# Mutating a nanobody against a thioesterase domain

A glutamate stands out among the hydrophobic side chains of this binding site, where it meets both a tryptophan and an arginine of our nanobody binder. The target is a thioesterase domain-containing protein from Alphaproteobacteria. However plausible, the structures and binding effects here are computed, not measured.

Target sequence: MSENTPSKPQLVTEGAFANWSTWGNGSDPFETLTGPFYMKPLPEGGYICAFMPEERHCNGMGNIHGGCLMTFADFALFAHCHDYMNEQPCVTMQFESQFVGGAKAGLLIESTAEIVRATRTMLFVRGVLSQVSKPVLAYSAILKRIGM

Starting nanobody: QVQLVESGGGLVQAGGSLRLSCAASGRTSSIWEVGWFRQAQGKEREFVATIYLLADITYYTNSVKGRFTISRDDATNTVYLQMNSLKPEDTAIYYCAARLANKIPVTDDPDELFYWGQGTQVTVSS

Residues are numbered sequentially along each chain, without an antibody numbering scheme. Each design mutates the parent sequence, the best binder so far, and is compared with it.

## Asp56 to Tyr, Lys103 to Asp

Would Asp56 to Tyr with Lys103 to Asp be a step backward? Yes, predicted binding worsens sharply. In CDR2, Asp56 rests on target Ala16, their backbones hydrogen-bonded, while Lys103 in CDR3 grazes target Thr112. The mutant cannot be placed reliably, so the cause stays open.

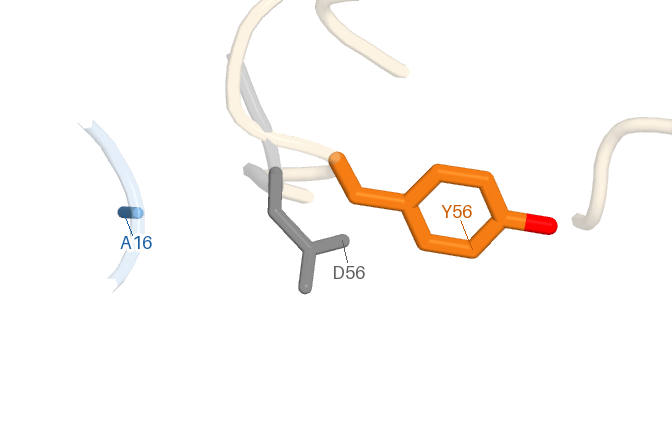
Asp56 to Tyr near target Ala16, overlaid on the parent's pose, with the old side chain gray, the new orange and the target blue. Dashes in these pictures mark polar contacts in a single prediction; a bond that most other predictions lack is treated as absent in the text.

## Trp32 to Asn, Ile104 to Leu

Is Trp32 to Asn with Ile104 to Leu better, worse or a tie? A predicted tie. In CDR1, Asn32 gives up the ring's packing on target Trp20, Ile48 and Leu108 but still hydrogen-bonds to target Glu110. Leu104 stays against target Thr112, Glu114 and Val128. New contacts, including a hydrogen bond from binder Ser29 to target Glu44, may compensate.

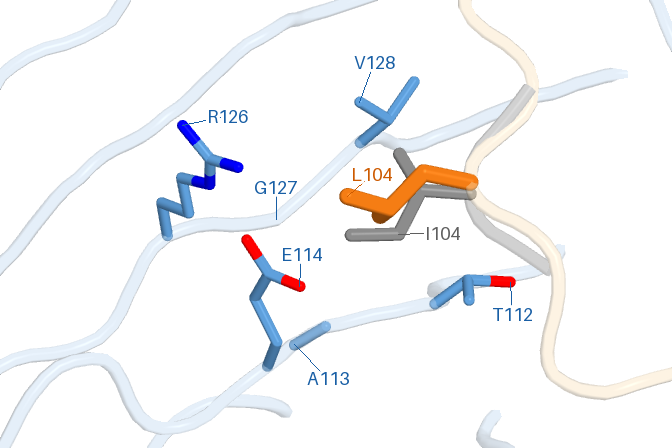
Ile104 to Leu beside target Thr112, Glu114 and Val128.

## Trp32 to Phe, Ala101 to Val

Does Trp32 to Phe with Ala101 to Val strengthen binding? No, modelled binding gets weaker. Val101 keeps alanine's contact with target Leu42. Phe32 loses target Trp20 and Leu108 and cannot hydrogen-bond to Glu110. Since asparagine keeps that bond, a donor may matter more here than a ring.

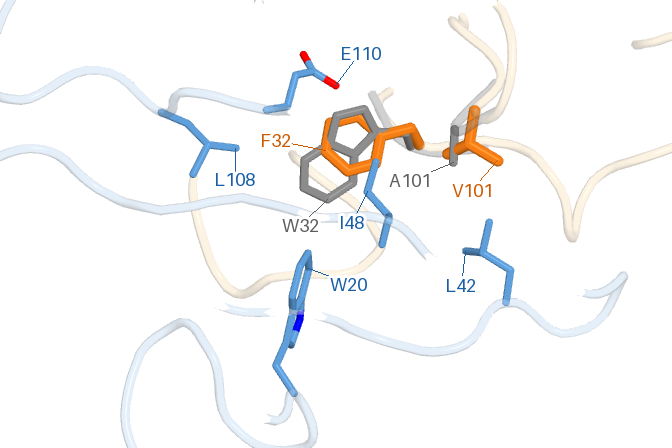
Trp32 to Phe and Ala101 to Val among target Trp20, Leu42, Ile48, Leu108 and Glu110.

## Ile57 to Tyr, Phe114 to Thr

Can you tell whether Ile57 to Tyr with Phe114 to Thr damages the interface? Yes, computed binding suffers badly. Like isoleucine, Tyr57 meets target Ala16, Phe17, Met52 and Leu108. Thr114 loses a glancing touch on target Ser133, and binder Asp108 leaves target Lys134. Tyrosine may fit the hydrophobic patch poorly, but either mutation could be responsible.

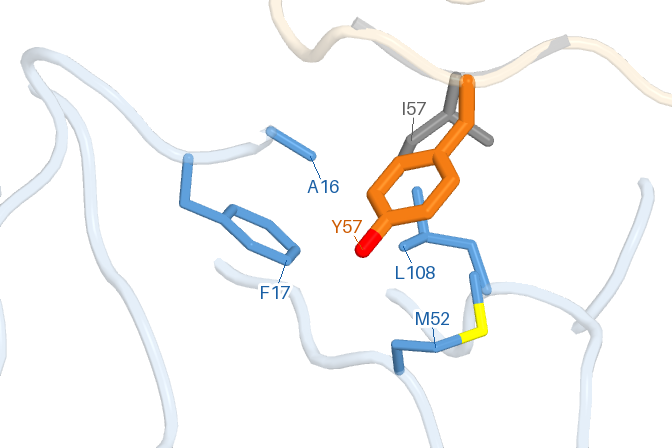
Ile57 to Tyr against target Ala16, Phe17, Met52 and Leu108.

## Leu54 to Met, Asn102 to Ser

Would Leu54 to Met with Asn102 to Ser set the binder back? No, the prediction is more like standing still. Met54 keeps the backbone hydrogen bond to target Trp20 and reaches target Lys40 and Leu42, without evident reward. Ser102, like asparagine, only brushes target Glu44.

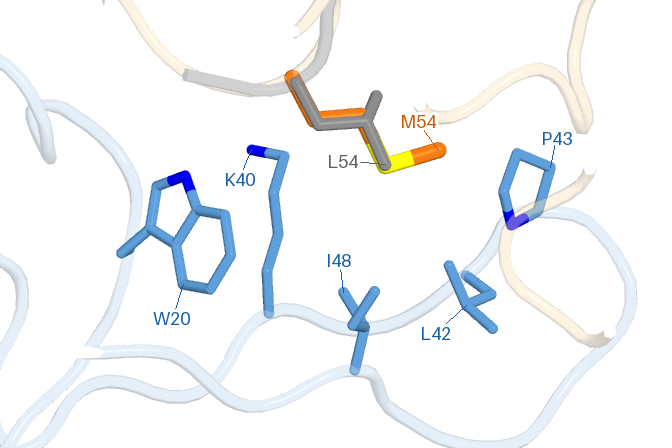
Leu54 to Met near target Trp20, Lys40 and Leu42.

## Trp32 to Ser, Ile57 to Met

How would you tag Trp32 to Ser with Ile57 to Met: better, worse or tied? Worse, by prediction. Met57 keeps isoleucine's partners, but little Ser32 scarcely reaches target Ile48 and Glu110. The lost hydrogen bond to Glu110 is again a plausible cause, though methionine may contribute.

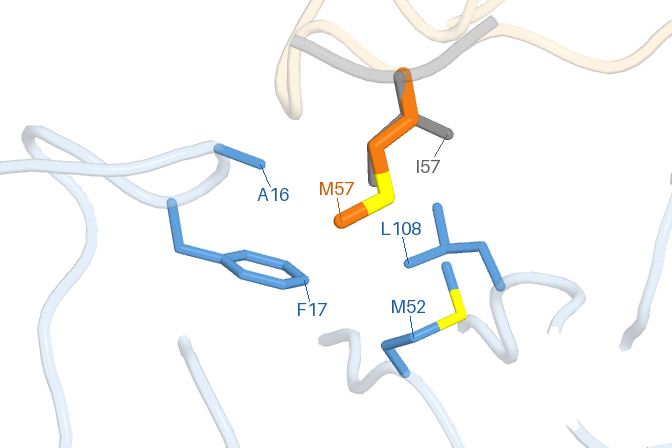
Ile57 to Met against target Ala16, Phe17, Met52 and Leu108.

## Thr107 to Ile

Does Thr107 to Ile tighten binding? No, expected binding stays about the same. This CDR3 threonine skims target Ser133 and Pro135, and isoleucine finds no lasting partner, so little seems at stake.

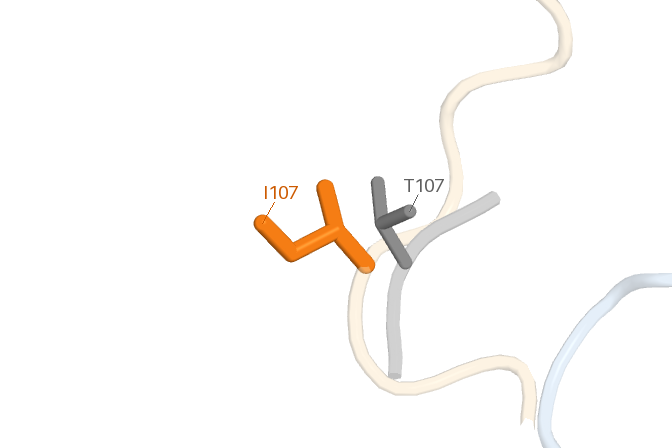
Thr107 to Ile, with no target residue close enough to draw.

## Tyr52 to Arg, Ile104 to Phe

Does Tyr52 to Arg with Ile104 to Phe harm the interface? Yes, predicted binding falls steeply. Arg52 stays on target Leu108 and adds a salt bridge to Glu110, while Phe104 trades target Glu114 for Arg126 and Gly127. These contacts do not explain the loss, though burying a charge or fitting a larger ring could be costly.

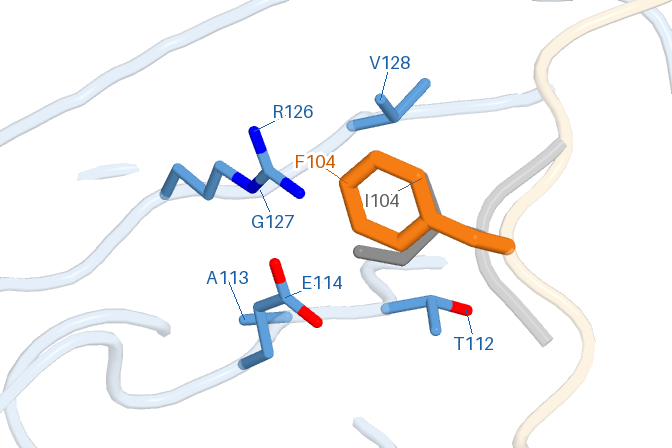
Ile104 to Phe beside target Thr112, Glu114, Arg126 and Val128.

## Val106 to Tyr

Would Val106 to Tyr be a step backward? No, it is a predicted step forward, and this design becomes the parent sequence. Valine in CDR3 has no stable partner, whereas tyrosine hydrogen-bonds to target Glu114 and Arg126. Its longer reach and its hydroxyl, both donor and acceptor, probably suit these charged residues.

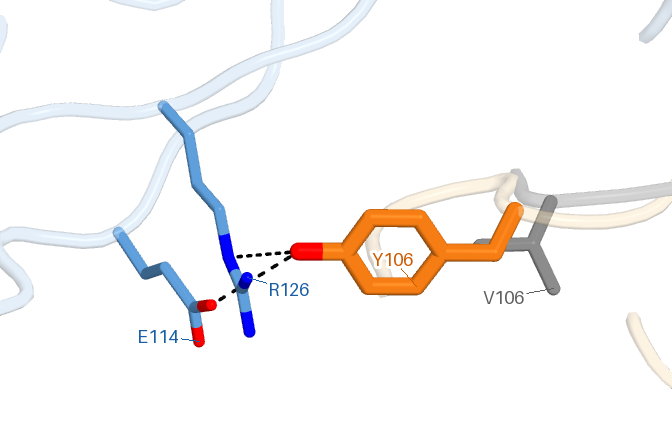
Val106 to Tyr with target Glu114 and Arg126.

## Leu54 to Ser, Ala101 to Leu

Better, worse or level: where does Leu54 to Ser with Ala101 to Leu land? Far worse in predicted binding. Ser54 preserves the contacts with target Trp20 and Lys40, but Leu101 shifts from target Leu42 to Ile48 and Thr112. Hydrogen bonds from binder Glu33 to target Ser133 and binder Tyr106 to target Arg126 disappear. The larger residue may displace CDR3, although its effect is not isolated.

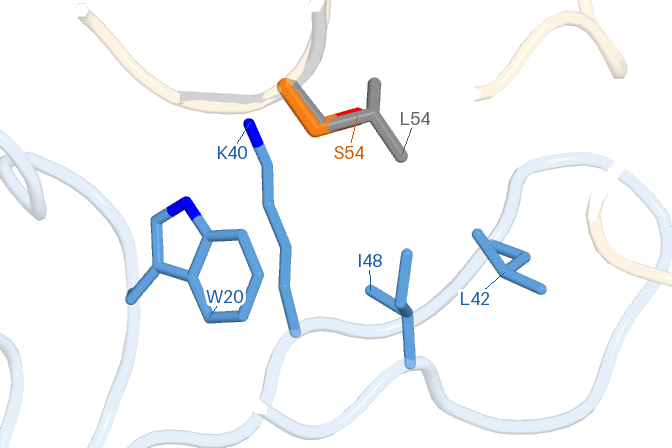
Leu54 to Ser near target Trp20, Lys40, Leu42 and Ile48.

## Ala55 to Val, Pro105 to Val

Does Ala55 to Val with Pro105 to Val strengthen binding? Yes, modelled binding improves, and both mutations join the parent sequence. Where alanine hardly reaches the target, Val55 nestles against its Phe17 and Trp20. Val105 exchanges target Val128 for Ser130, Ser133 and Pro135, and its backbone hydrogen-bonds to target Thr112. Fuller packing in either loop could explain the gain.

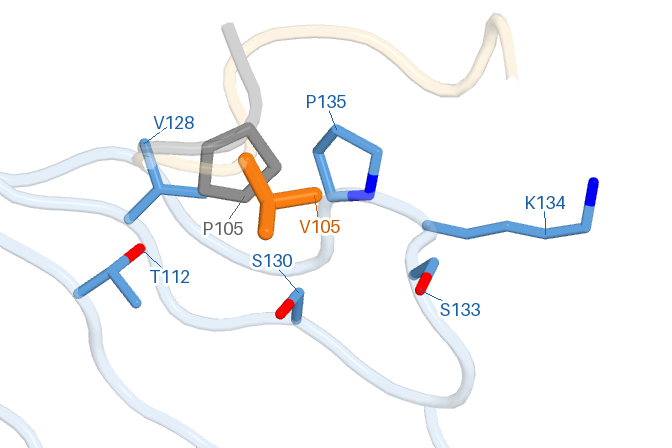
Pro105 to Val among target Thr112, Val128, Ser130, Ser133 and Pro135.

## Tyr52 to Phe, Tyr106 to Lys

Would you say Tyr52 to Phe with Tyr106 to Lys damages the interface? No, binding is expected to hold. Phe52 keeps target Leu108 and adds Val132, suggesting the hydroxyl is dispensable. Binder Tyr106 now lies on target Val128 without its earlier hydrogen bonds, which may be why a lysine that merely grazes target Pro135 is tolerated.

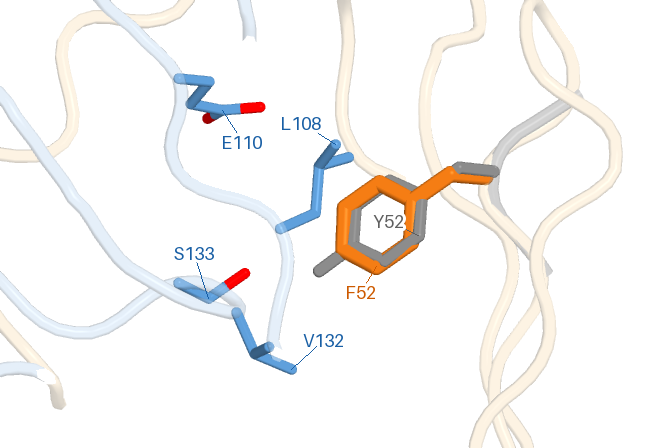
Tyr52 to Phe near target Leu108 and Val132.

## Glu33 to Ser, Val55 to Phe

Would Glu33 to Ser with Val55 to Phe lose ground? Yes, computed binding worsens greatly. Ser33 drops the hydrogen bond to target Ser133, and Phe55 swaps target Phe17 for Leu108. The ring may crowd its neighbours, since binder Trp32 leaves target Leu108 and binder Leu54 loses its backbone bond to target Trp20.

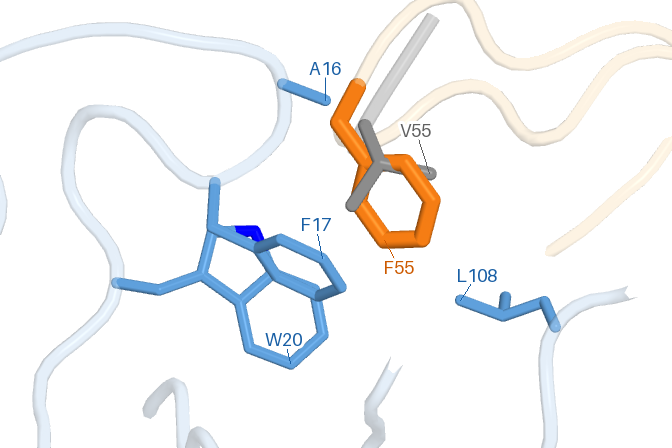
Val55 to Phe among target Ala16, Phe17, Trp20 and Leu108.

## Tyr52 to Pro

Is Tyr52 to Pro better, worse or a tie? Far worse, the prediction says. Proline abandons target Leu108 and finds no replacement. Losing the aromatic ring and constraining the CDR2 backbone may both contribute.

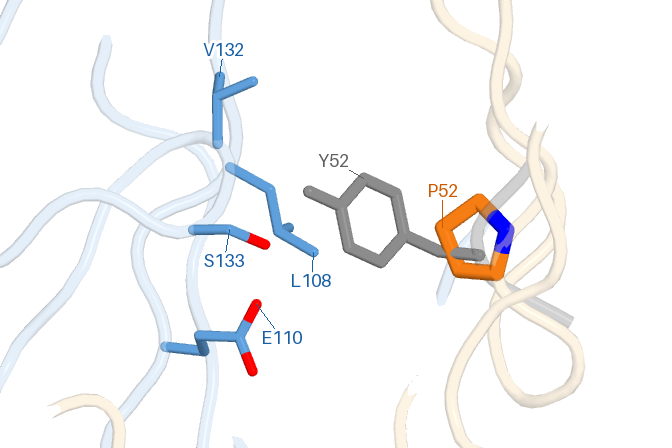
Tyr52 to Pro near target Leu108, Glu110, Val132 and Ser133.

## Ser29 to Lys, Ile104 to Leu

Does Ser29 to Lys with Ile104 to Leu improve binding? No, predicted binding hardly moves. Lys29 leans on target Pro43, which serine only brushes. Leu104 trades target Glu114 for Gly127 while keeping Thr112, Ala113 and Val128, again suggesting that a similar aliphatic side chain suffices.

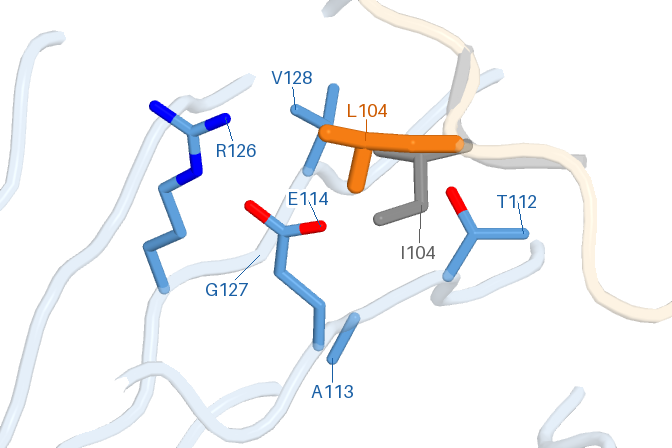
Ile104 to Leu beside target Thr112, Ala113, Gly127 and Val128.

## Ser30 to Ile, Glu33 to Leu

Can you tell whether Ser30 to Ile with Glu33 to Leu hurts the interface? It is predicted to benefit binding, and both mutations enter the parent sequence. Ile30 replaces a hydrogen bond to target Glu44 with packing on Pro43 and Glu44. Leu33 gives up its bond to target Ser133, keeping only a faint touch. The gain may come from the new packing or from removing a negative charge near target Glu110.

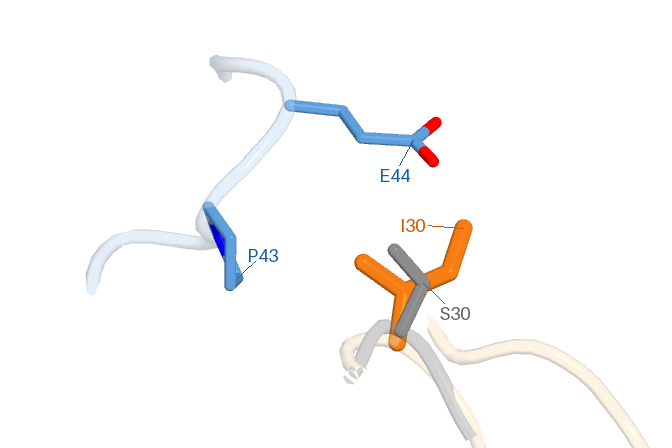
Ser30 to Ile against target Pro43 and Glu44.

## Asn102 to Ser, Leu113 to Phe

Would Asn102 to Ser with Leu113 to Phe be a setback? Yes, a large one for predicted binding. In the parent sequence, Asn102 skims target Leu42 and Glu44, and Leu113 rests on target Ser133. No dependable pose emerges for the mutant. Ser102 is tolerated in an earlier design, so suspicion falls tentatively on the bulkier Phe113.

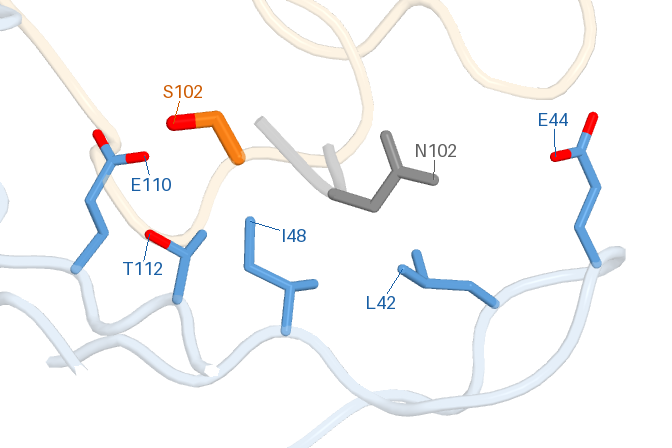
Asn102 to Ser, overlaid on the parent's pose, near target Leu42 and Glu44.

## The resulting nanobody

The best design carries Ser30 to Ile, Glu33 to Leu, Ala55 to Val, Pro105 to Val and Val106 to Tyr. It is predicted to bind far better than the start, with a confidently modelled interface.

Final sequence: QVQLVESGGGLVQAGGSLRLSCAASGRTSIIWLVGWFRQAQGKEREFVATIYLLVDITYYTNSVKGRFTISRDDATNTVYLQMNSLKPEDTAIYYCAARLANKIVYTDDPDELFYWGQGTQVTVSS

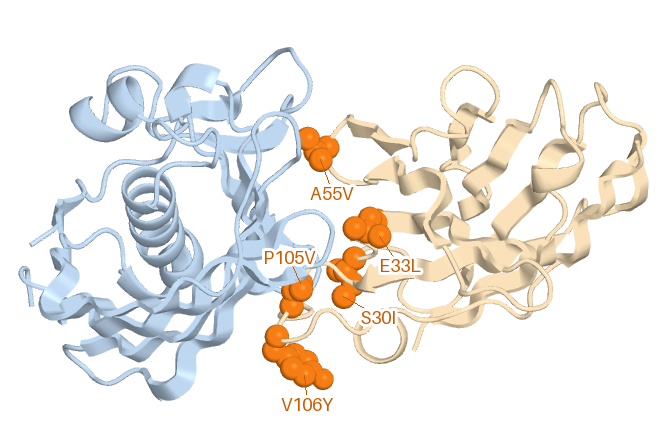
The final complex, with the target pale blue, the binder pale orange and the changed side chains as orange spheres.

## What this target wants

Around target Glu110, the predictions favor a hydrogen-bond donor that reaches it from binder position 32, alongside the salt bridge from binder Arg99, which no mutation tests. In CDR2 they favor an aromatic ring at 52 against target Leu108, valine at 55 against target Phe17 and Trp20, and isoleucine at 57 against target Met52 and Leu108.

In CDR3 they favor a small residue at 101, isoleucine or leucine at 104 over target Thr112 and Val128, and valine at 105 beside target Ser133 and Pro135. Tyrosine at 106 is the only isolated gain, though its hydrogen bonds do not persist. In CDR1, aliphatic residues at 30 and 33 are favored as a pair.

The predictions argue against proline at binder position 52. Less certainly, because these mutations come in pairs, they also disfavor arginine there, larger residues at 101, and aromatic rings at 55, 56, 57, 104 and 113.